Researcher: The target is a PqqD family protein from Sulfolobaceae: MELKKRIKLKEEKFGVVVFDTETEKVFVTNNIGKEIIEKLKEGKNLNQIVDELVKEYEEDSEQIRKDVNEFIEQLKKMDLVKE

The starting nanobody, numbered sequentially along its chain, is: QVQLVESGGGLVQPGGSLRLSCAASGSDFDIYFRGWYRQAPGKQRELVAHIDADGSTFYADSVKGRFTISRDNAKNTVYLQMNSLKPEDTAVYYCNEFALPDDDDSPVREVKKASWGQGTQVTVSS

Predicted complex (target, then binder):
């Protein structure tokens, strides 16, 4: 799972601005989405992403896994990632 | 409906300068981002620079130190000052703008208010 190469990212204080250079669409994330995207860029898999977020937040690992899965599914629906 | 009008493109020699303008008309002054993209023949459109509502700026690495984005709110205009131009800067330059949705809690969302101008040609050639 990785971001498509046509995607350009700009870090912001509120999150990340995501530019799809092929469709000309723009997306924005909050700071949680920014963290997940940064870990995807580092080549981390779902389990690694969840484990690191569990250390950072007070929620249990099953809720964090659910939230990460939902975020990844949104990226797939927006055509921003490849498998 | 926001209308964007770009101007200031042209033919310039390597090392020269141009200043692009993007005038917005027709409405929504609460635009959060204004920026410039460019597209060279046979290449994908790429981000060049952004300026946000608080005046914070962003530049692509390829133009950092050479290009400056600025705005004049009284004229509803965003500028791109391009110095030390190189042949690889040759492209059609597009301005765009968008506003963030009111929902700040969503982890990711599409910006539906993005607008694009028609583009202005910049050619850097001896």
């Amino acid at each position: 799972m990785e971001l498509k190469k046509r995607i350009k990212l700009k870090e912001e204080k509120f999150g990340v601005v995501v530019f799809d250079t092929e469709t000309e669409k723009v997306f924005v994330t909050n700071n949680i989405g920014k963290e997940i995207i940064e870990k995807l860029k580092e080549g981390k898999n779902l389990n690694q992403i969840v484990d690191e977020l569990v250390k950072e937040y007070e929620e249990d690992s099953e809720q964090i896994r659910k939230d990460v899965n939902e975020f990844i599914e949104q990226l797939k629906k927006m055509d921003l990632v490849k498998e | 409906q926001v209308q964007l009008v770009e101007s200031g493109g042209g033919l310039v020699q390597p090392g020269g300068s141009l200043r692009l303008s993007c005038a917005a008309s027709g409405s929504d002054f609460d635009i959060y981002f204004r920026g410039w993209y460019r597209q060279a023949p046979g290449k994908q459109r790429e981000l060049v620079a952004h300026i946000d509502a608080d005046g914070s700026t962003f530049y692509a690495d390829s133009v950092k130190g050479r290009f400056t984005i600025s705005r004049d709110n009284a004229k509803n205009t965003v500028y791109l000052q391009m110095n030390s131009l190189k042949p690889e800067d040759t492209a059609v330059y597009y301005c765009n703008e968008f506003a963030l949705p009111d929902d700040d809690d969503s982890p990711v969302r599409e910006v539906k208010k993005a607008s694009w101008g028609q583009g202005t040609q910049v050619t850097v050639s001896s």

Modeller: All structures and binding outcomes here are computed, with each verdict drawn from a predicted interface rather than a measurement.

Researcher: What does V108Q do in the binder's CDR3?

Modeller: Predicted binding is weaker. Val108 rests against the target's Thr29, Phe71, Gln74 and Met78, whereas the glutamine design has no reliable placement. A polar amide probably suits this largely greasy patch poorly. The starting nanobody remains the parent sequence.

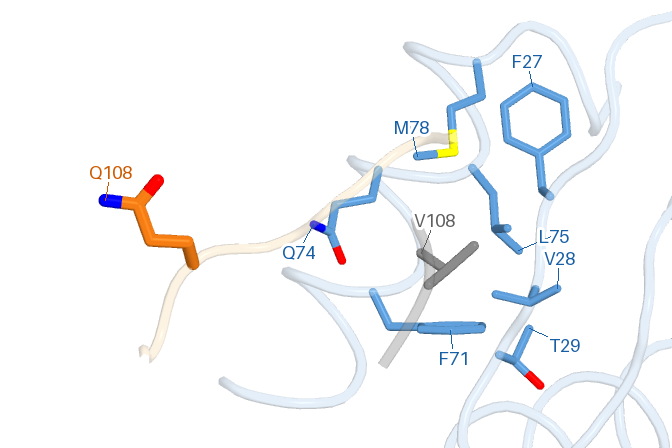
V108Q overlaid on the parent pose near target Thr29, Phe71, Gln74 and Met78, with the old side chain gray, the new one orange and target residues blue. Dashes in these pictures mark polar contacts in a single prediction; the discussion ignores those that don't recur across predictions.

Researcher: And D54N+L100R+V108H, spanning CDR2 and CDR3?

Modeller: The calculation strongly disfavors it. In the parent sequence, Asp54 only grazes target Lys13, while Leu100 lies against target Phe14 and Val28. Putting charged or polar groups at both 100 and 108 may spoil two hydrophobic contacts, but the new pose is uncertain and the swaps cannot be separated.

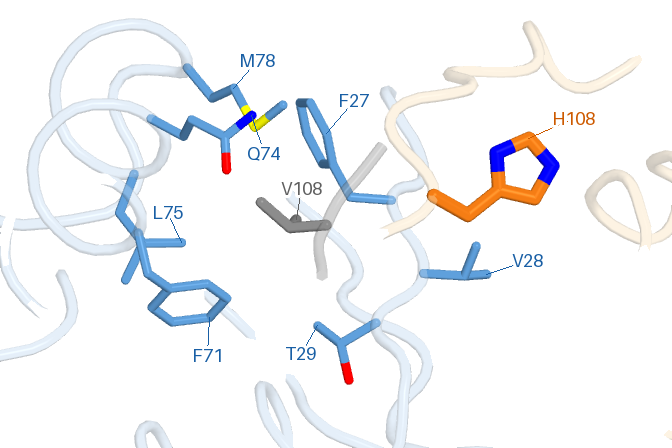
V108H overlaid on the parent pose near target Phe27, Phe71, Gln74 and Met78.

Researcher: What about E110F in CDR3?

Modeller: It is predicted to bind far more weakly. Glu110 lies against target Phe27, so a second aromatic ring might seem a natural partner, yet no dependable complex emerges. The original contact alone does not explain so large a loss.

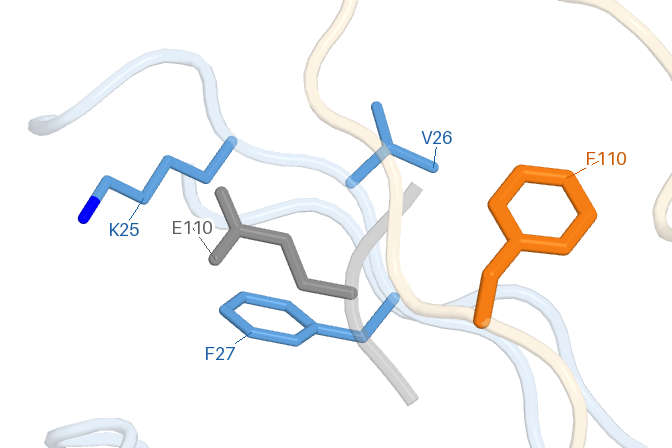
E110F overlaid on the parent pose beside target Lys25, Val26 and Phe27.

Researcher: How does F98E, near the start of CDR3, fare?

Modeller: The predicted effect is negative. Phe98 contacts target Val26, and with glutamate the binder cannot be placed reliably. Burying a carboxylate against that nonpolar strand would probably mean shedding water with little in return.

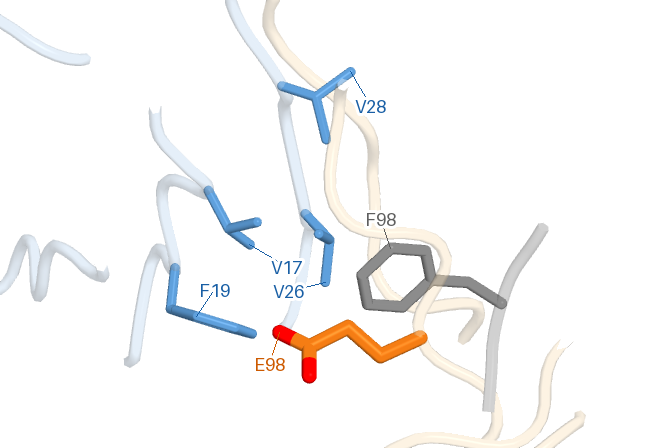
F98E overlaid on the parent pose near target Val17, Phe19, Val26 and Val28.

Researcher: And P107G, further along that loop?

Modeller: It is disfavored by the calculation. Pro107 touches target Phe71 and shares a backbone hydrogen bond with target Asn30. Glycine could in principle keep that bond, but it offers no side chain and loosens the loop, which may be why the pose becomes uncertain.

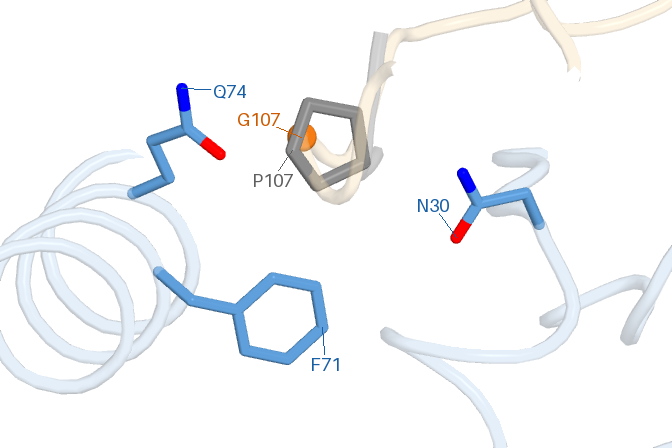
P107G with target Asn30, Phe71 and Gln74.

Researcher: What happens with F33Q in CDR1?

Modeller: The design is predicted to bind more weakly. Phe33 covers the target's Glu12, Phe14 and Val17, and glutamine yields no convincing arrangement. A flexible amide is presumably a poor substitute for that broad ring.

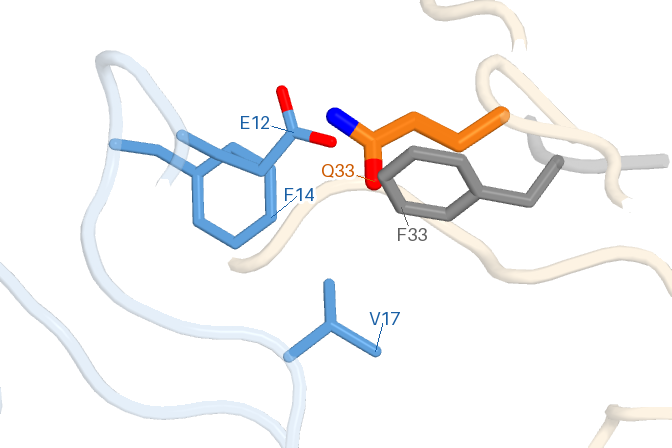
F33Q with target Glu12, Phe14 and Val17.

Researcher: What about Y32K+F58W+L100T, one swap in each CDR?

Modeller: Predicted binding is weaker. Binder Tyr32 and Leu100 both meet target Phe14, while binder Phe58 lies along target Lys10. The new design has no trustworthy pose. Thinner hydrophobic cover on Phe14 is a plausible cause, though the larger ring at 58 could also contribute.

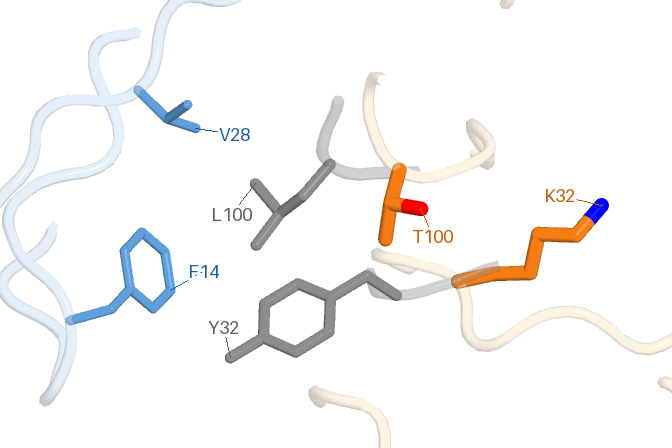
L100T and Y32K overlaid on the parent pose near target Phe14 and Val28.

Researcher: And D52N+D102L+V108F, in CDR2 and CDR3?

Modeller: This is favored by the calculation and becomes the parent sequence. Asp52 sits close to the like charge of target Glu12, whereas neutral Asn52 hydrogen-bonds to it. Compared with valine, Phe108 keeps the target's Phe71 and Gln74 and trades Thr29 and Met78 for Phe27, Leu75 and Leu80, apparently filling more of the space between strand and helix. Position 102 makes no lasting contact either way, and binder Leu100 loses target Val28. Charge relief and fuller packing are both plausible, but this design cannot divide the credit.

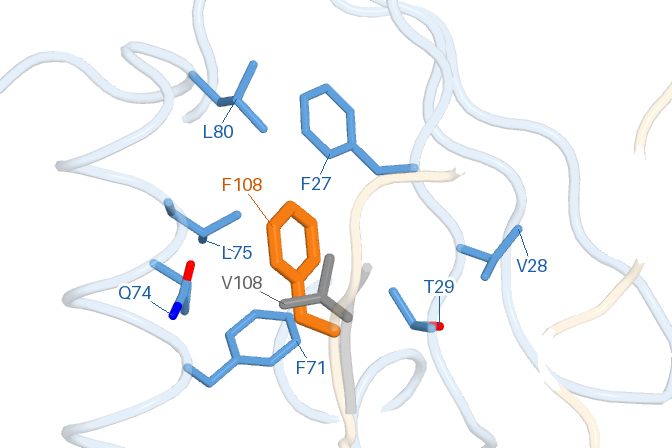
V108F among target Phe27, Phe71, Gln74, Leu75 and Leu80.

Researcher: What does H50D+P107M+A114Q do in the same two loops?

Modeller: It is predicted to bind more tightly, so all three swaps join the parent sequence. Asp50 keeps histidine's contact with target Lys10 and adds a salt bridge, although a hydrogen bond to target Glu12 gives way to neighboring like charges. Met107 preserves proline's backbone bond to target Asn30 and its contact with Phe71, and also lies against Asn30 and Asp67. Gln114 still touches target Val26 and adds a hydrogen bond to the backbone of target Glu24. Elsewhere, binder Phe108 gains target Met78, and binder Gln44 loses target Thr21. Any of the three swaps might contribute.

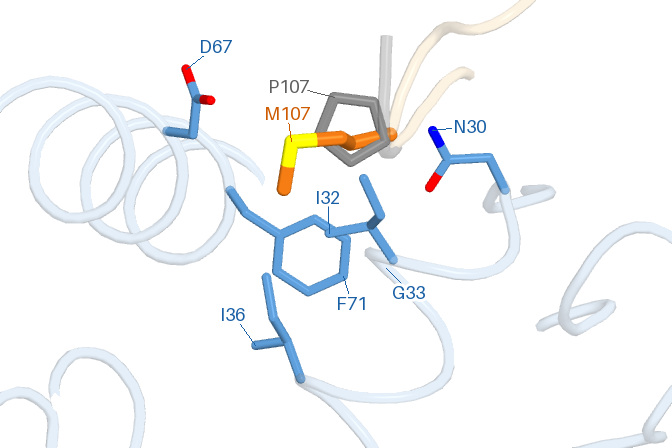
P107M with target Asn30, Ile32, Asp67 and Phe71.

Researcher: How about L100H+S106G+R109K, all in CDR3?

Modeller: The predicted effect is strongly negative. His100 retains target Phe14 and adds Val28. However, Ser106's backbone bond to target Asn30 dwindles to a glancing contact with glycine. Lys109 keeps the backbone bond to target Val28 but loses arginine's packing there, and binder Leu47 leaves target Lys10. A looser hold along the target's strand may be responsible, though no swap is isolated.

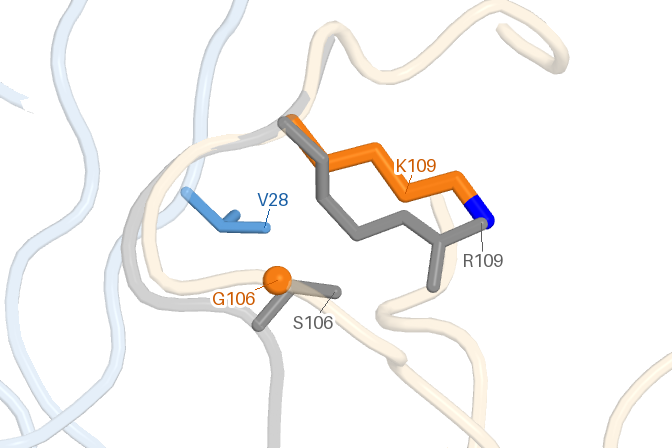
R109K and S106G with target Val28.

Researcher: And L100V+F108L+E110W?

Modeller: Predicted binding is far weaker, with no reliable pose. Valine shortens the side chain facing target Phe14, leucine replaces the ring lodged among target Phe27, Phe71 and Leu75, and tryptophan adds bulk beside Phe27. The result echoes E110F, but lost packing at the other two sites could matter too.

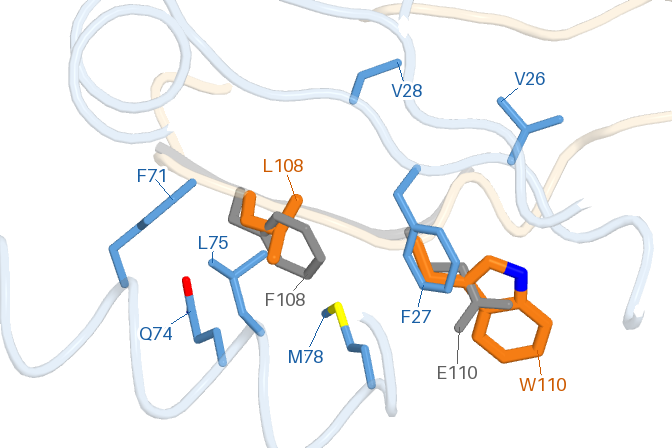
F108L and E110W with target Phe27, Phe71, Leu75 and Met78.

Researcher: What does E110T do alone?

Modeller: It is disfavored by the calculation. Glu110 rests on target Phe27, while threonine only skims Val26 and Phe27. New contacts from binder Gln44 to target Thr21 and from binder Gln114 to the target's Val26 backbone do not compensate. Since phenylalanine also fares poorly, position 110 may need glutamate's slender reach, its charge, or both.

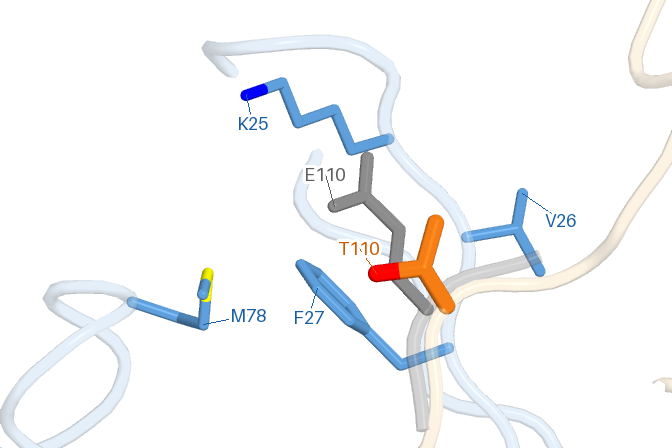
E110T with target Lys25, Val26, Phe27 and Met78.

Researcher: And D54Y in CDR2?

Modeller: It is predicted to bind much more weakly. In the current parent sequence, Asp54 forms a salt bridge with target Lys13, and tyrosine finds no steady partner. Binder Tyr32 also loses target Glu12 and Phe14, and binder Leu47 loses target Lys10, although binder Arg45 gains packing against target Glu24. The charge pair may help hold the neighboring loops in place.

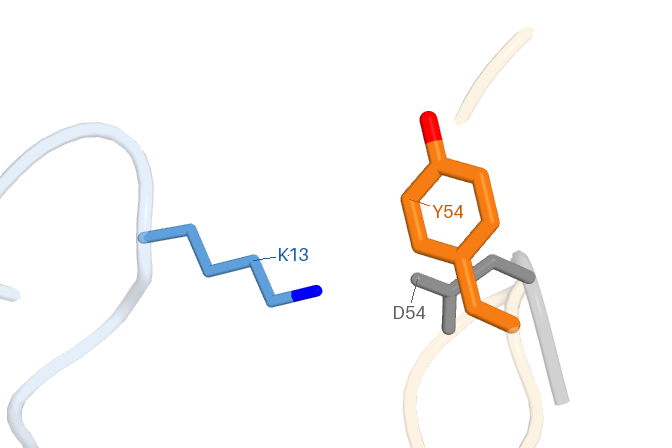
D54Y with target Lys13.

Researcher: What about N52D, which restores the starting residue?

Modeller: The predicted effect is negative. Asparagine's hydrogen bond to target Glu12 is replaced by two nearby negative charges. Binder Phe33 gains contact with Glu12, but binder Tyr32 loses its hydrogen bond there and Leu47 loses target Lys10. This isolates a preference for Asn52 in this background, probably because it avoids repulsion.

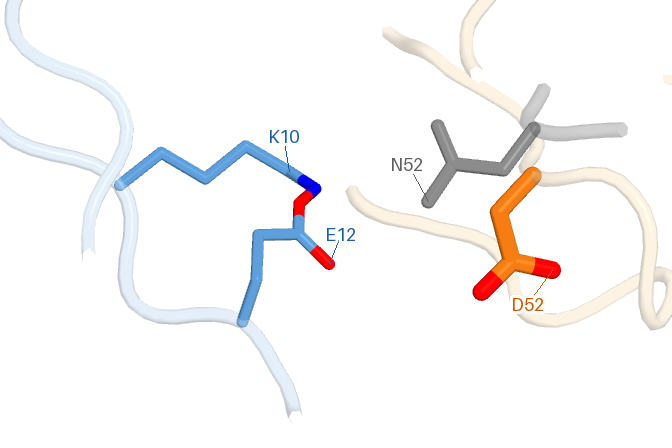
N52D with target Lys10 and Glu12.

Researcher: How does D105H+F108I+V111W fare in CDR3?

Modeller: The calculation strongly disfavors it. In the parent sequence, Asp105 hydrogen-bonds to target Asn30, Phe108 fills its hydrophobic pocket, and Val111 pairs its backbone with target Val26 while touching Val26 and Val28. With all three changed, the pose is unresolved and the blame cannot be assigned.

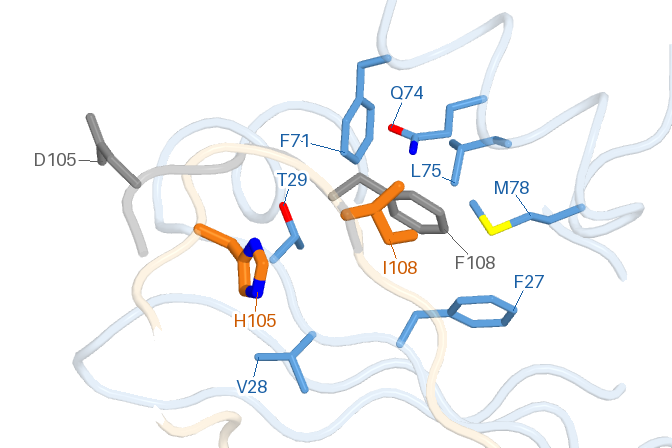
F108I and D105H with target Phe27, Thr29, Phe71 and Leu75.

Researcher: And V111W by itself?

Modeller: Predicted binding is far weaker, so this swap alone suffices for a large loss. Valine is compact and suits a strand conformation. An indole probably cannot fit against target Val26 and Val28 while the backbones stay paired, though there is no dependable pose to confirm that.

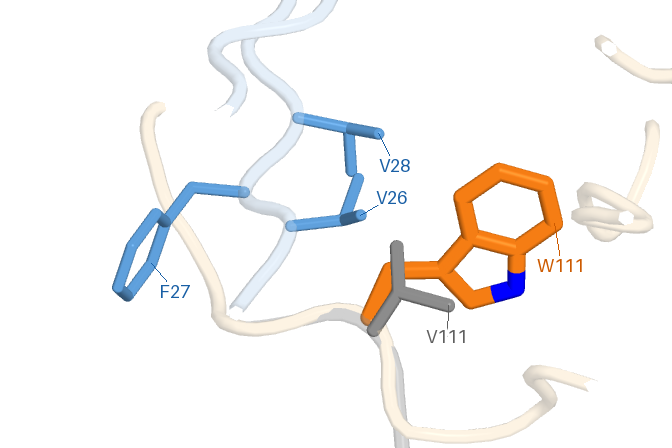
V111W with target Val26, Phe27 and Val28.

Researcher: What does F33Y do in CDR1?

Modeller: Predicted binding is stronger, and this becomes the parent sequence. Phe33 by now lies against target Lys10, whereas Tyr33 meets target Phe19. Binder Trp116 gains a hydrogen bond to the target's Glu24 backbone, and binder Asp50 is no longer close to target Glu12, though Leu47 loses target Lys10. Unlike glutamine, tyrosine preserves the ring. Its hydroxyl shows no bond to the target, so the benefit may come from a subtle reseating.

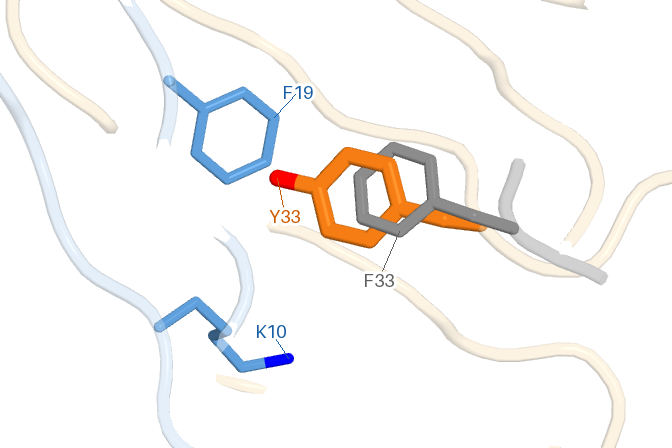
F33Y with target Lys10 and Phe19.

Researcher: And D30G in the same loop?

Modeller: The predicted effect is strongly negative. Neither residue at 30 holds a contact with the target, yet binder Tyr32 loses its hydrogen bond to target Glu12 and its packing against Glu12 and Phe14. Asp30 may support the loop shape that presents Tyr32, which flexible glycine would not.

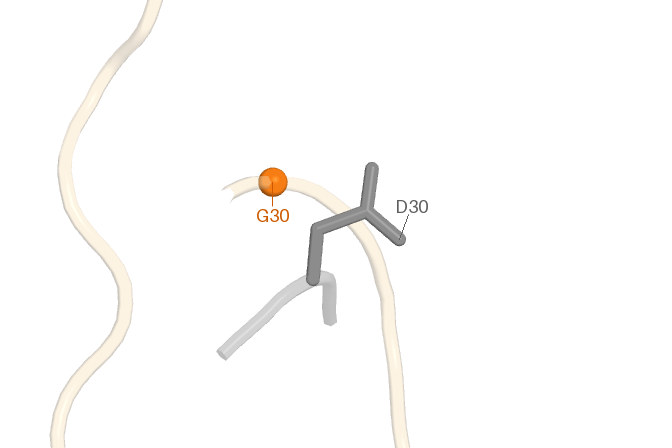
D30G with the old binder overlaid on the new pose and no target residue near enough to draw.

Researcher: What about D105N+R109K+E110W in CDR3?

Modeller: It is predicted to bind far more weakly. The parent residues meet target Asn30, Val28 and Phe27 respectively, and the new design cannot be placed with confidence. Every design with an aromatic residue at 110 suffers a large predicted loss, making tryptophan a suspect, but R109K also appears in another strongly disfavored design.

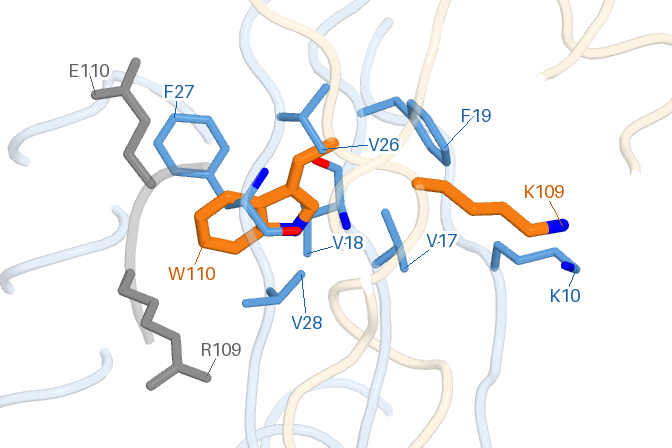
E110W and R109K overlaid on the parent pose near target Phe19, Val26, Phe27 and Val28.

Researcher: Which design comes out best overall?

Modeller: The one carrying F33Y+H50D+D52N+D102L+P107M+V108F+A114Q. Its predicted binding is far stronger than the starting nanobody's, with moderate confidence in the interface. Its sequence is: QVQLVESGGGLVQPGGSLRLSCAASGSDFDIYYRGWYRQAPGKQRELVADINADGSTFYADSVKGRFTISRDNAKNTVYLQMNSLKPEDTAVYYCNEFALPLDDDSMFREVKKQSWGQGTQVTVSS

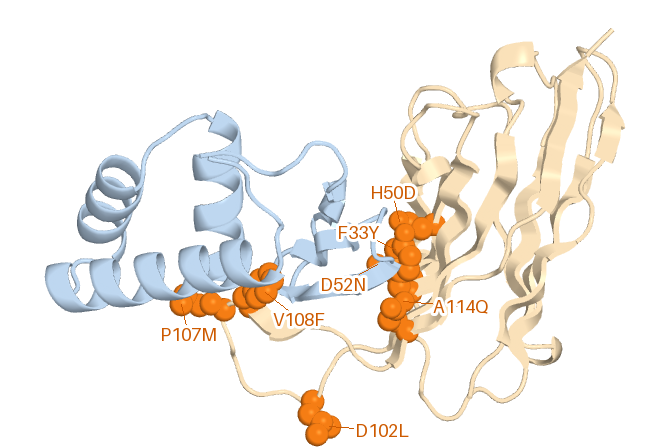
The whole final complex, with the target pale blue, the binder pale orange and side chains that differ from the start as orange spheres.

Researcher: So what does this target want from a binder?

Modeller: The predictions favor a CDR3 that pairs its backbone with the target's Val26, Val28 and Asn30, through binder positions 111, 109, 107 and 106. Along that stretch they favor compact Val111 and Glu110 over the alternatives tried. The best design also places aromatic Phe108 between target Phe27 and the helix bearing Phe71, with long, nonpolar Met107 alongside, though both arrive with other swaps. Binder Phe98 and Tyr33 supply rings for the hydrophobic face around target Phe19, while binder Tyr32 and Leu100 cover target Phe14.

In CDR2, the predictions favor matching each local charge: Asp50 near target Lys10, Asp54 near target Lys13, and neutral Asn52 beside target Glu12. They argue against aromatic bulk at binder positions 110 and 111, glutamine at 33 or 108, an acid at 52 or 98, and glycine at 30 or 107, where loop shape may matter as well as direct contact.